One lysine on the helical surface of the target draws polar contacts from three side chains of the starting binder, with greasy patches and acidic side chains nearby. The target is an Hpt domain-containing protein from Eisenbergiella tayi, and the binder is a nanobody, which meets it mostly through its three CDR loops. Everything below, structures and effects alike, is computed by a prediction model rather than measured, and real binding may differ.

Target sequence: MKFLKMVLKDTSFKDLCDAMEEQDYEKAFRAVHTLKGVLLNLGLTVQGRYAAALTEALRGRQENEEIKPLFTQLVSSYGEMCSAIKELAETSETGGIQNG

Starting nanobody: EVKLVESGGGLVQPGGSLRLSCAASGSLSNFLAIGWYRQTPGKQRDLVADIIAGVKLNYGDSVKGRFTISRDNTKNTVYLQMNSLKPEDTAVYYCYGEDFTLNDYWGQGTQVTVSS

Here is the predicted structure of the unmutated complex.
Amino acid sequence: MKFLKMVLKDTSFKDLCDAMEEQDYEKAFRAVHTLKGVLLNLGLTVQGRYAAALTEALRGRQENEEIKPLFTQLVSSYGEMCSAIKELAETSETGGIQNG
Amino acid sequence: EVKLVESGGGLVQPGGSLRLSCAASGSLSNFLAIGWYRQTPGKQRDLVADIIAGVKLNYGDSVKGRFTISRDNTKNTVYLQMNSLKPEDTAVYYCYGEDFTLNDYWGQGTQVTVSS
Repeated sequence: MKFLKMVLKDTSFKDLCDAMEEQDYEKAFRAVHTLKGVLLNLGLTVQGRYAAALTEALRGRQENEEIKPLFTQLVSSYGEMCSAIKELAETSETGGIQNG
Repeated sequence: EVKLVESGGGLVQPGGSLRLSCAASGSLSNFLAIGWYRQTPGKQRDLVADIIAGVKLNYGDSVKGRFTISRDNTKNTVYLQMNSLKPEDTAVYYCYGEDFTLNDYWGQGTQVTVSS
């Protein structure tokens, strides 16, 4: 439940995705730095480590060859997290684990 | 509001090719995930291919190497190029999108039939 609440309320991941599409590396750095803090505060260590690596690659606020591979890794891990959250929410809502 | 409209389905012989298109009513940047599922009668929809945040491509095991997903942001359109088609690829193909708050959006589906 707390992870679903974070996904619904936190805008930093979408802001990062928008910034990367625009090639706005100042905005991308600010977004991933915020996202890193959110993920680590919730104990999402795997996603947080990917966000931390991308934060360091973006610290210079300019294009380099590490950014896109690191962004892709973060996207993959974040997407897997969202799928797991959605599956758990659907299971709880349908009562598929237990009668009632 | 959000609408996804498929086109490009039809009848094709085994070994043939088709290209499906999915036109979105809004910007593709609004989707966390966008892509294609397929369904045969009596079965659940299966992932064919999707794009996560514009950068991570995923494919179902049975279509890897034969199908290619792509997008054109200026046309708000996602494509599925299907090569080396087999009878088991016969299905209704649905465009699927998921926004950043995890809401799902489905197209009406387009029939793909690979020869008798």

Residues are numbered sequentially along each chain. The lysine is the target's Lys86, which the binder's Tyr96, Glu98 and Asp104 all reach from CDR3. Leu102, also in CDR3, packs against target Val7 and Cys82, while Phe100 covers Phe13, Lys14 and Cys17. In CDR2, Ile52, Ala53 and Val55 gather around target Val75. The framework residues Arg71 and Asn73 hold target Glu21. Each design below carries one mutation and is compared with the parent, the best design so far.

The first mutation is in CDR1: threonine in place of Ser29. Honestly, this mutant looks like a wash in predicted binding, so the parent stays. Ser29 only grazes target Lys14 and Asp18, whereas the threonine rests against target Glu21. Elsewhere, the binder's Leu102 loses its packing on Val7, which may offset the small gain.

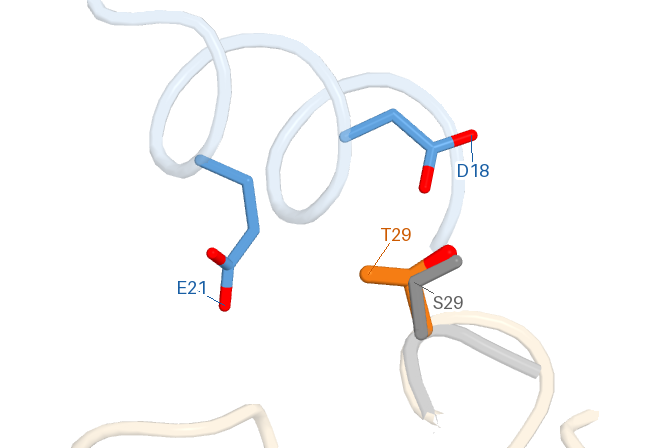
Threonine in place of Ser29, with the old side chain in gray, the new one in orange, and target Asp18 and Glu21 in blue. In every panel, a dashed line is a polar contact in that particular model; some don't hold up in repeat predictions, and the text doesn't count them.

The next design puts leucine in place of Val55 in CDR2. Carrying it, the complex with the target appears far less stable than the parent's in the prediction, and the parent is kept. Val55 packs on target Phe71 and Val75. With leucine, the model settles on no reliable binding arrangement, so there are no new contacts to compare. Perhaps the pocket has little room for a longer side chain.

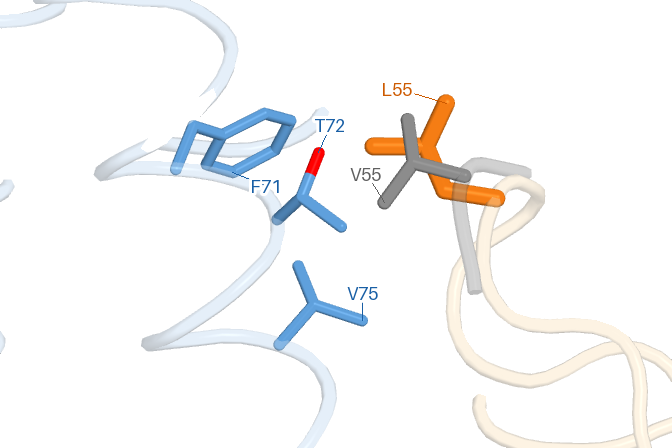
Leucine in place of Val55, beside target Phe71, Thr72 and Val75.

Two positions earlier in the same loop, glycine in place of Ala53 is expected to raise affinity for the target, and this design becomes the new parent. Ala53 packs on target Val75; glycine, with no side chain, makes only light contact with Cys17, Phe71 and Val75. Meanwhile the neighboring Val55 gains packing on target Thr72. The smaller residue may let the loop sit better, though the contacts alone do not prove it.

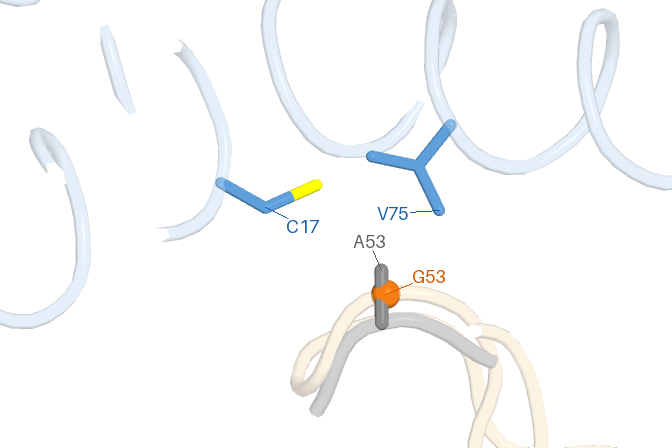
Glycine in place of Ala53, near target Cys17 and Val75.

Now consider methionine in place of Ile52, also in CDR2. If it is introduced, the predicted verdict for binding is no real change, and the parent stays. Ile52 packs on target Val75. Methionine keeps that contact and extends it to Gly79, but Leu102 again loses its hold on Val7. One greasy side chain seems to do about as well as the other here.

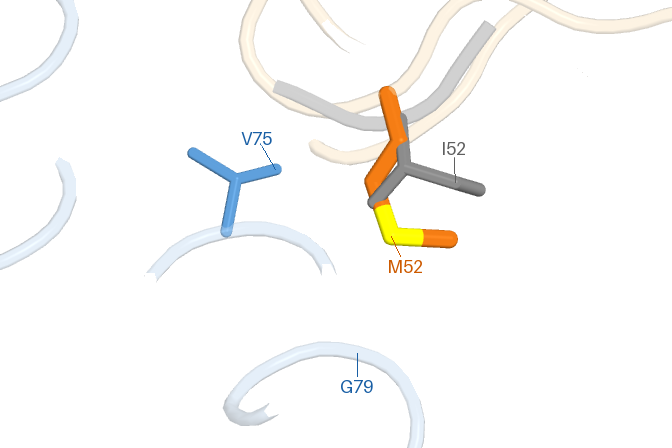
Methionine in place of Ile52, with target Val75 and Gly79.

In CDR3, the next mutation is glutamate in place of Asp104. Predicted affinity class: essentially unaltered, with the parent retained. Both side chains are acidic, and both form a salt bridge with the target's Lys86. The extra length of glutamate appears to matter little as long as the negative charge remains.

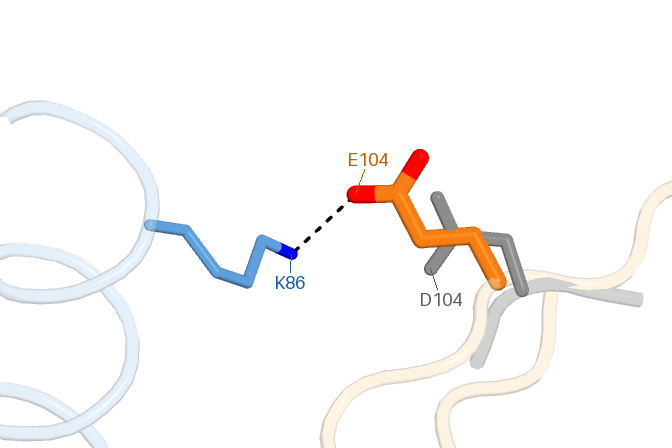
Glutamate in place of Asp104, facing target Lys86.

Back at position 52, this design has valine in place of Ile52. Its association with the target is predicted to be about on par with the parent's, so nothing is carried forward. Valine is slightly smaller than isoleucine but just as greasy, and it still packs on target Val75, which probably explains the similar result.

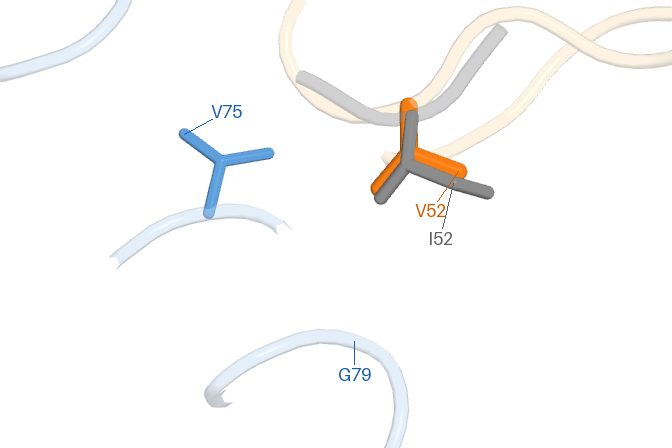
Valine in place of Ile52, with target Val75 and Gly79.

Position 104 gets a second test, with glycine in place of Asp104. Honestly, this mutant looks like a step backward in predicted binding, and the parent stays. Asp104 pairs its negative charge with target Lys86; glycine has no side chain to do so and keeps no lasting contact with the target. Leu102 also loses its packing on Val7. The missing charge pair is the likeliest reason.

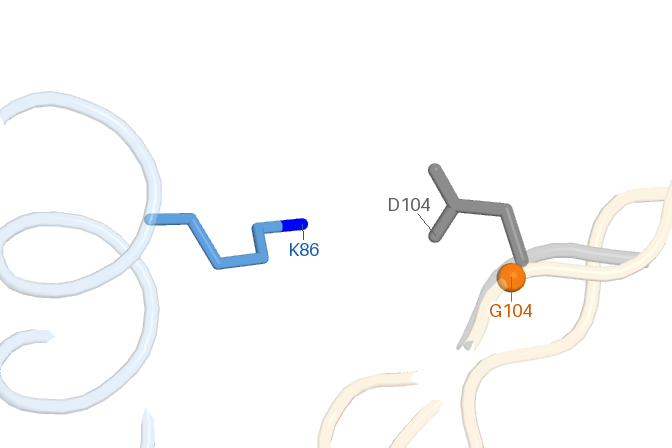
Glycine in place of Asp104, near target Lys86.

Position 29 in CDR1 also returns, now with arginine in place of Ser29. Carrying it, the complex with the target appears more stable than the parent's in the prediction, and this design becomes the new parent. Ser29 makes only passing contact with target Lys14 and Asp18. The arginine forms salt bridges with target Asp18 and Glu22. A positive charge plausibly suits this acidic stretch of the target.

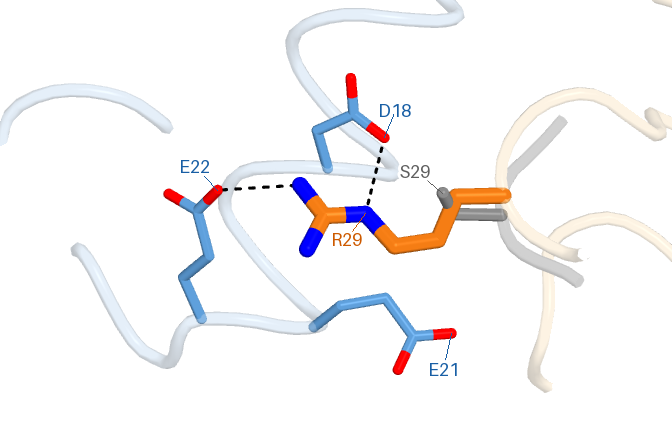
Arginine in place of Ser29, with target Asp18, Glu21 and Glu22.

Glutamine in place of Tyr96, in CDR3, is expected to leave affinity for the target about where it was, and the parent is kept. In the starting design Tyr96 hydrogen-bonds to target Lys86, but in the current parent it makes only slight contact there. Glutamine makes no lasting contact at all. With so little to lose, a neutral result is reasonable.

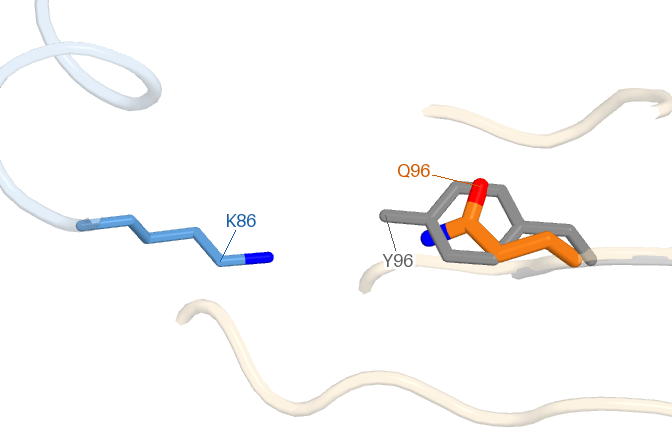
Glutamine in place of Tyr96, near target Lys86.

Val55 is tested again, this time with tyrosine in place of Val55. If it is introduced, the predicted verdict for binding is impairment, and the parent stays. Valine packs on target Phe71, Thr72 and Val75. Tyrosine keeps Phe71 and adds Lys68, but gives up Thr72 and Val75, and the binder's Lys56 loses its packing on target Ser76. The large aromatic ring is probably too bulky to keep the original contacts.

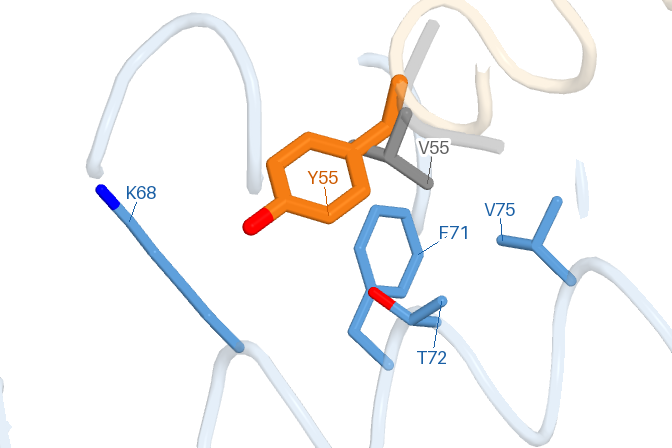
Tyrosine in place of Val55, with target Lys68, Phe71, Thr72 and Val75.

The next design has lysine in place of Leu102 in CDR3. Predicted affinity class: severely compromised, so the parent remains. Leu102 packs on target Val7, Cys82 and Lys86. With lysine the model again finds no binding arrangement it can trust. A positive charge is likely a poor fit for a greasy patch that also has the positively charged Lys86 beside it.

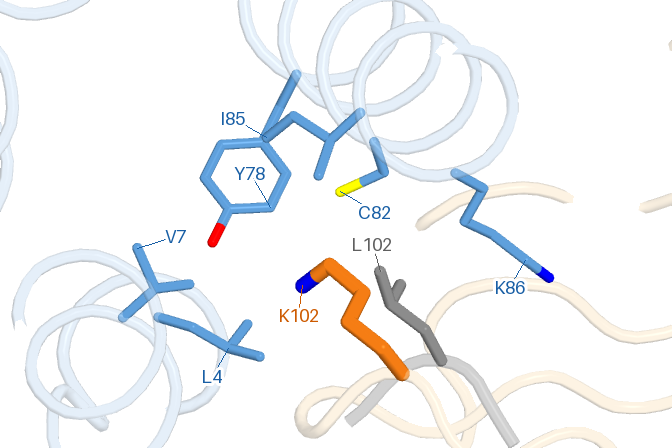
Lysine in place of Leu102, with target Leu4, Val7, Tyr78, Cys82, Ile85 and Lys86.

In CDR2, asparagine in place of Gly54 comes next. For this binder, the association with the target is predicted to be disfavored relative to the parent, which is kept. Gly54 lies lightly against target Glu21, and asparagine forms a hydrogen bond with it. The listed contacts therefore improve while the prediction worsens, and they do not explain why.

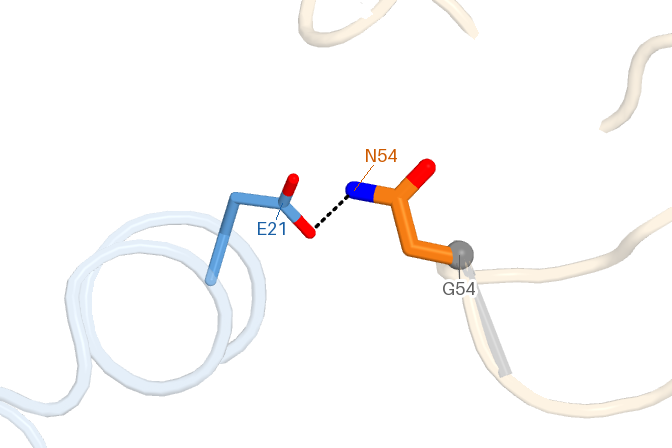
Asparagine in place of Gly54, with target Glu21.

Tyrosine in place of Leu32, in CDR1, follows. Honestly, this mutant looks like a large step backward in predicted binding, and the parent stays. Leu32 packs on target Cys82. Tyrosine packs instead on Phe13 and Gly79 and hydrogen-bonds to the target's backbone at Val75 and Gly79, while Val55 trades Thr72 for Lys68. The new contacts evidently do not make up for the change; the ring's bulk may disturb its surroundings.

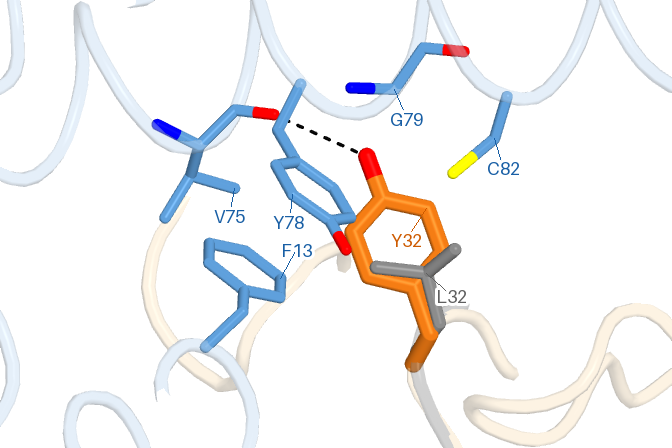
Tyrosine in place of Leu32, with target Phe13, Val75, Tyr78, Gly79 and Cys82.

Leu102 is mutated once more, with glycine in place of Leu102. Carrying it, the complex with the target appears far less stable than the parent's in the prediction, and the parent is retained. The leucine's packing on target Val7, Cys82 and Lys86 gives way to faint contacts with Leu8, Lys86 and Asn99. Lys56 also loses target Thr72, and Thr101 loses Leu8. Losing a large greasy side chain is the simplest explanation.

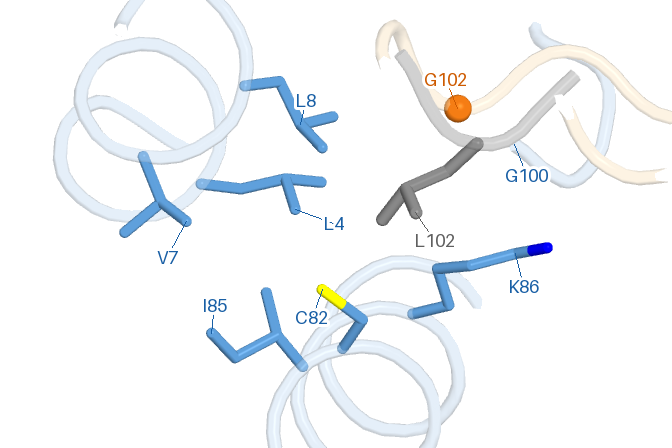
Glycine in place of Leu102, with target Leu4, Val7, Leu8, Cys82, Ile85, Lys86 and Gly100.

Also in CDR3, arginine in place of Glu98 is expected to raise affinity for the target, and this design becomes the new parent. Glu98 forms a salt bridge with target Lys86. Arginine cannot, since both are positive, yet it still packs on Lys86 and hydrogen-bonds to target Ser83. The backbone of Leu102 also gains a hydrogen bond to Lys86. These new polar contacts may outweigh the lost charge pair.

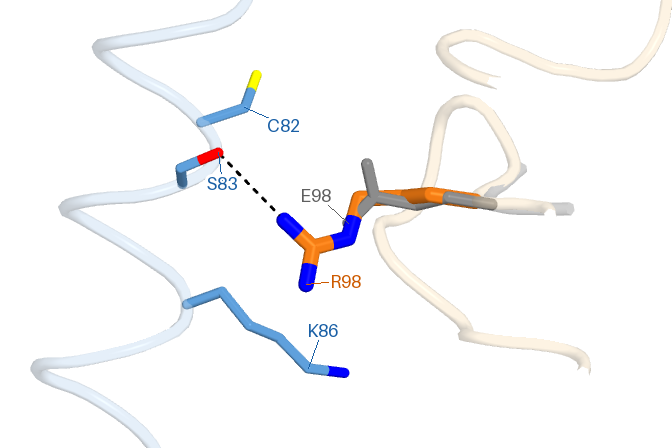
Arginine in place of Glu98, with target Cys82, Ser83 and Lys86.

Next to Leu102, the following design has isoleucine in place of Thr101. If it is introduced, the predicted verdict for binding is no clear change, and the parent stays. Threonine packs on target Leu8, and so does isoleucine. The greasier side chain appears to add little to a contact that already exists.

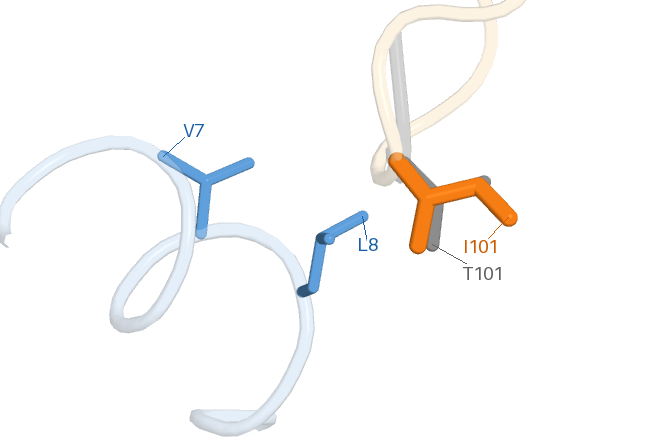
Isoleucine in place of Thr101, with target Val7 and Leu8.

Finally, position 98 is revisited with valine in place of Arg98. Predicted affinity class: compromised, so the parent is kept. Arg98 hydrogen-bonds to target Ser83 and packs on Lys86, whereas valine holds no lasting contact with the target. It is probably too short and too nonpolar to replace either interaction.

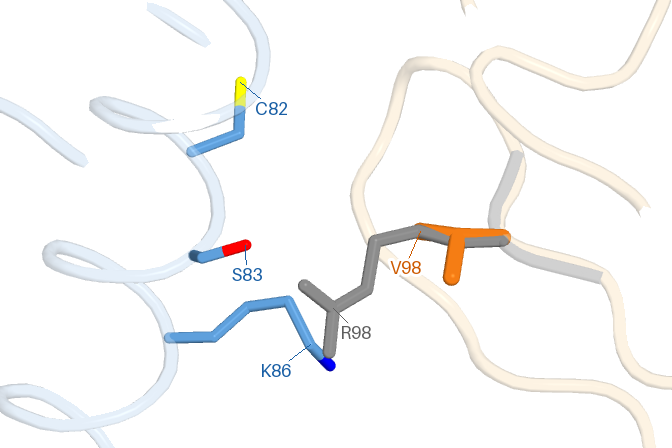
Valine in place of Arg98, with target Cys82, Ser83 and Lys86.

The best design overall is therefore the parent that carries glycine at 53, arginine at 29 and arginine at 98. It is predicted to bind far better than the starting nanobody.

Final nanobody: EVKLVESGGGLVQPGGSLRLSCAASGSLRNFLAIGWYRQTPGKQRDLVADIIGGVKLNYGDSVKGRFTISRDNTKNTVYLQMNSLKPEDTAVYYCYGRDFTLNDYWGQGTQVTVSS

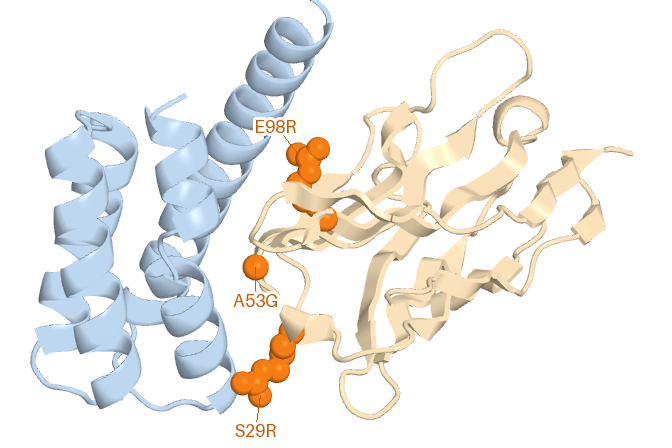
The whole final complex, with the target in pale blue, the binder in pale orange, and the side chains that differ from the start as orange spheres.

What does this target want from a binder? The predictions favor a greasy core edged with well-placed charge. At the core, position 102 needs leucine's bulk, since both glycine and lysine fare far worse. Position 55 favors compact valine over leucine or tyrosine, and position 32 favors leucine over tyrosine. Position 52 is more forgiving: isoleucine, valine and methionine all pack on target Val75 and rank alike. Phe100, never varied, covers target Phe13, Lys14 and Cys17.

Around that core, the predictions favor arginine at 29, facing target Asp18 and Glu22, and an acid at 104, paired with Lys86. At 98, arginine does better than glutamate or valine, so matching opposite charges is not the whole story. Positions 96 and 101 tolerate the single change tried at each. In CDR2, glycine is favored at both 53 and 54, though the contacts explain neither preference well. What to avoid is extra bulk at 32 or 55, a charge or a gap at 102, and the loss of the acid at 104.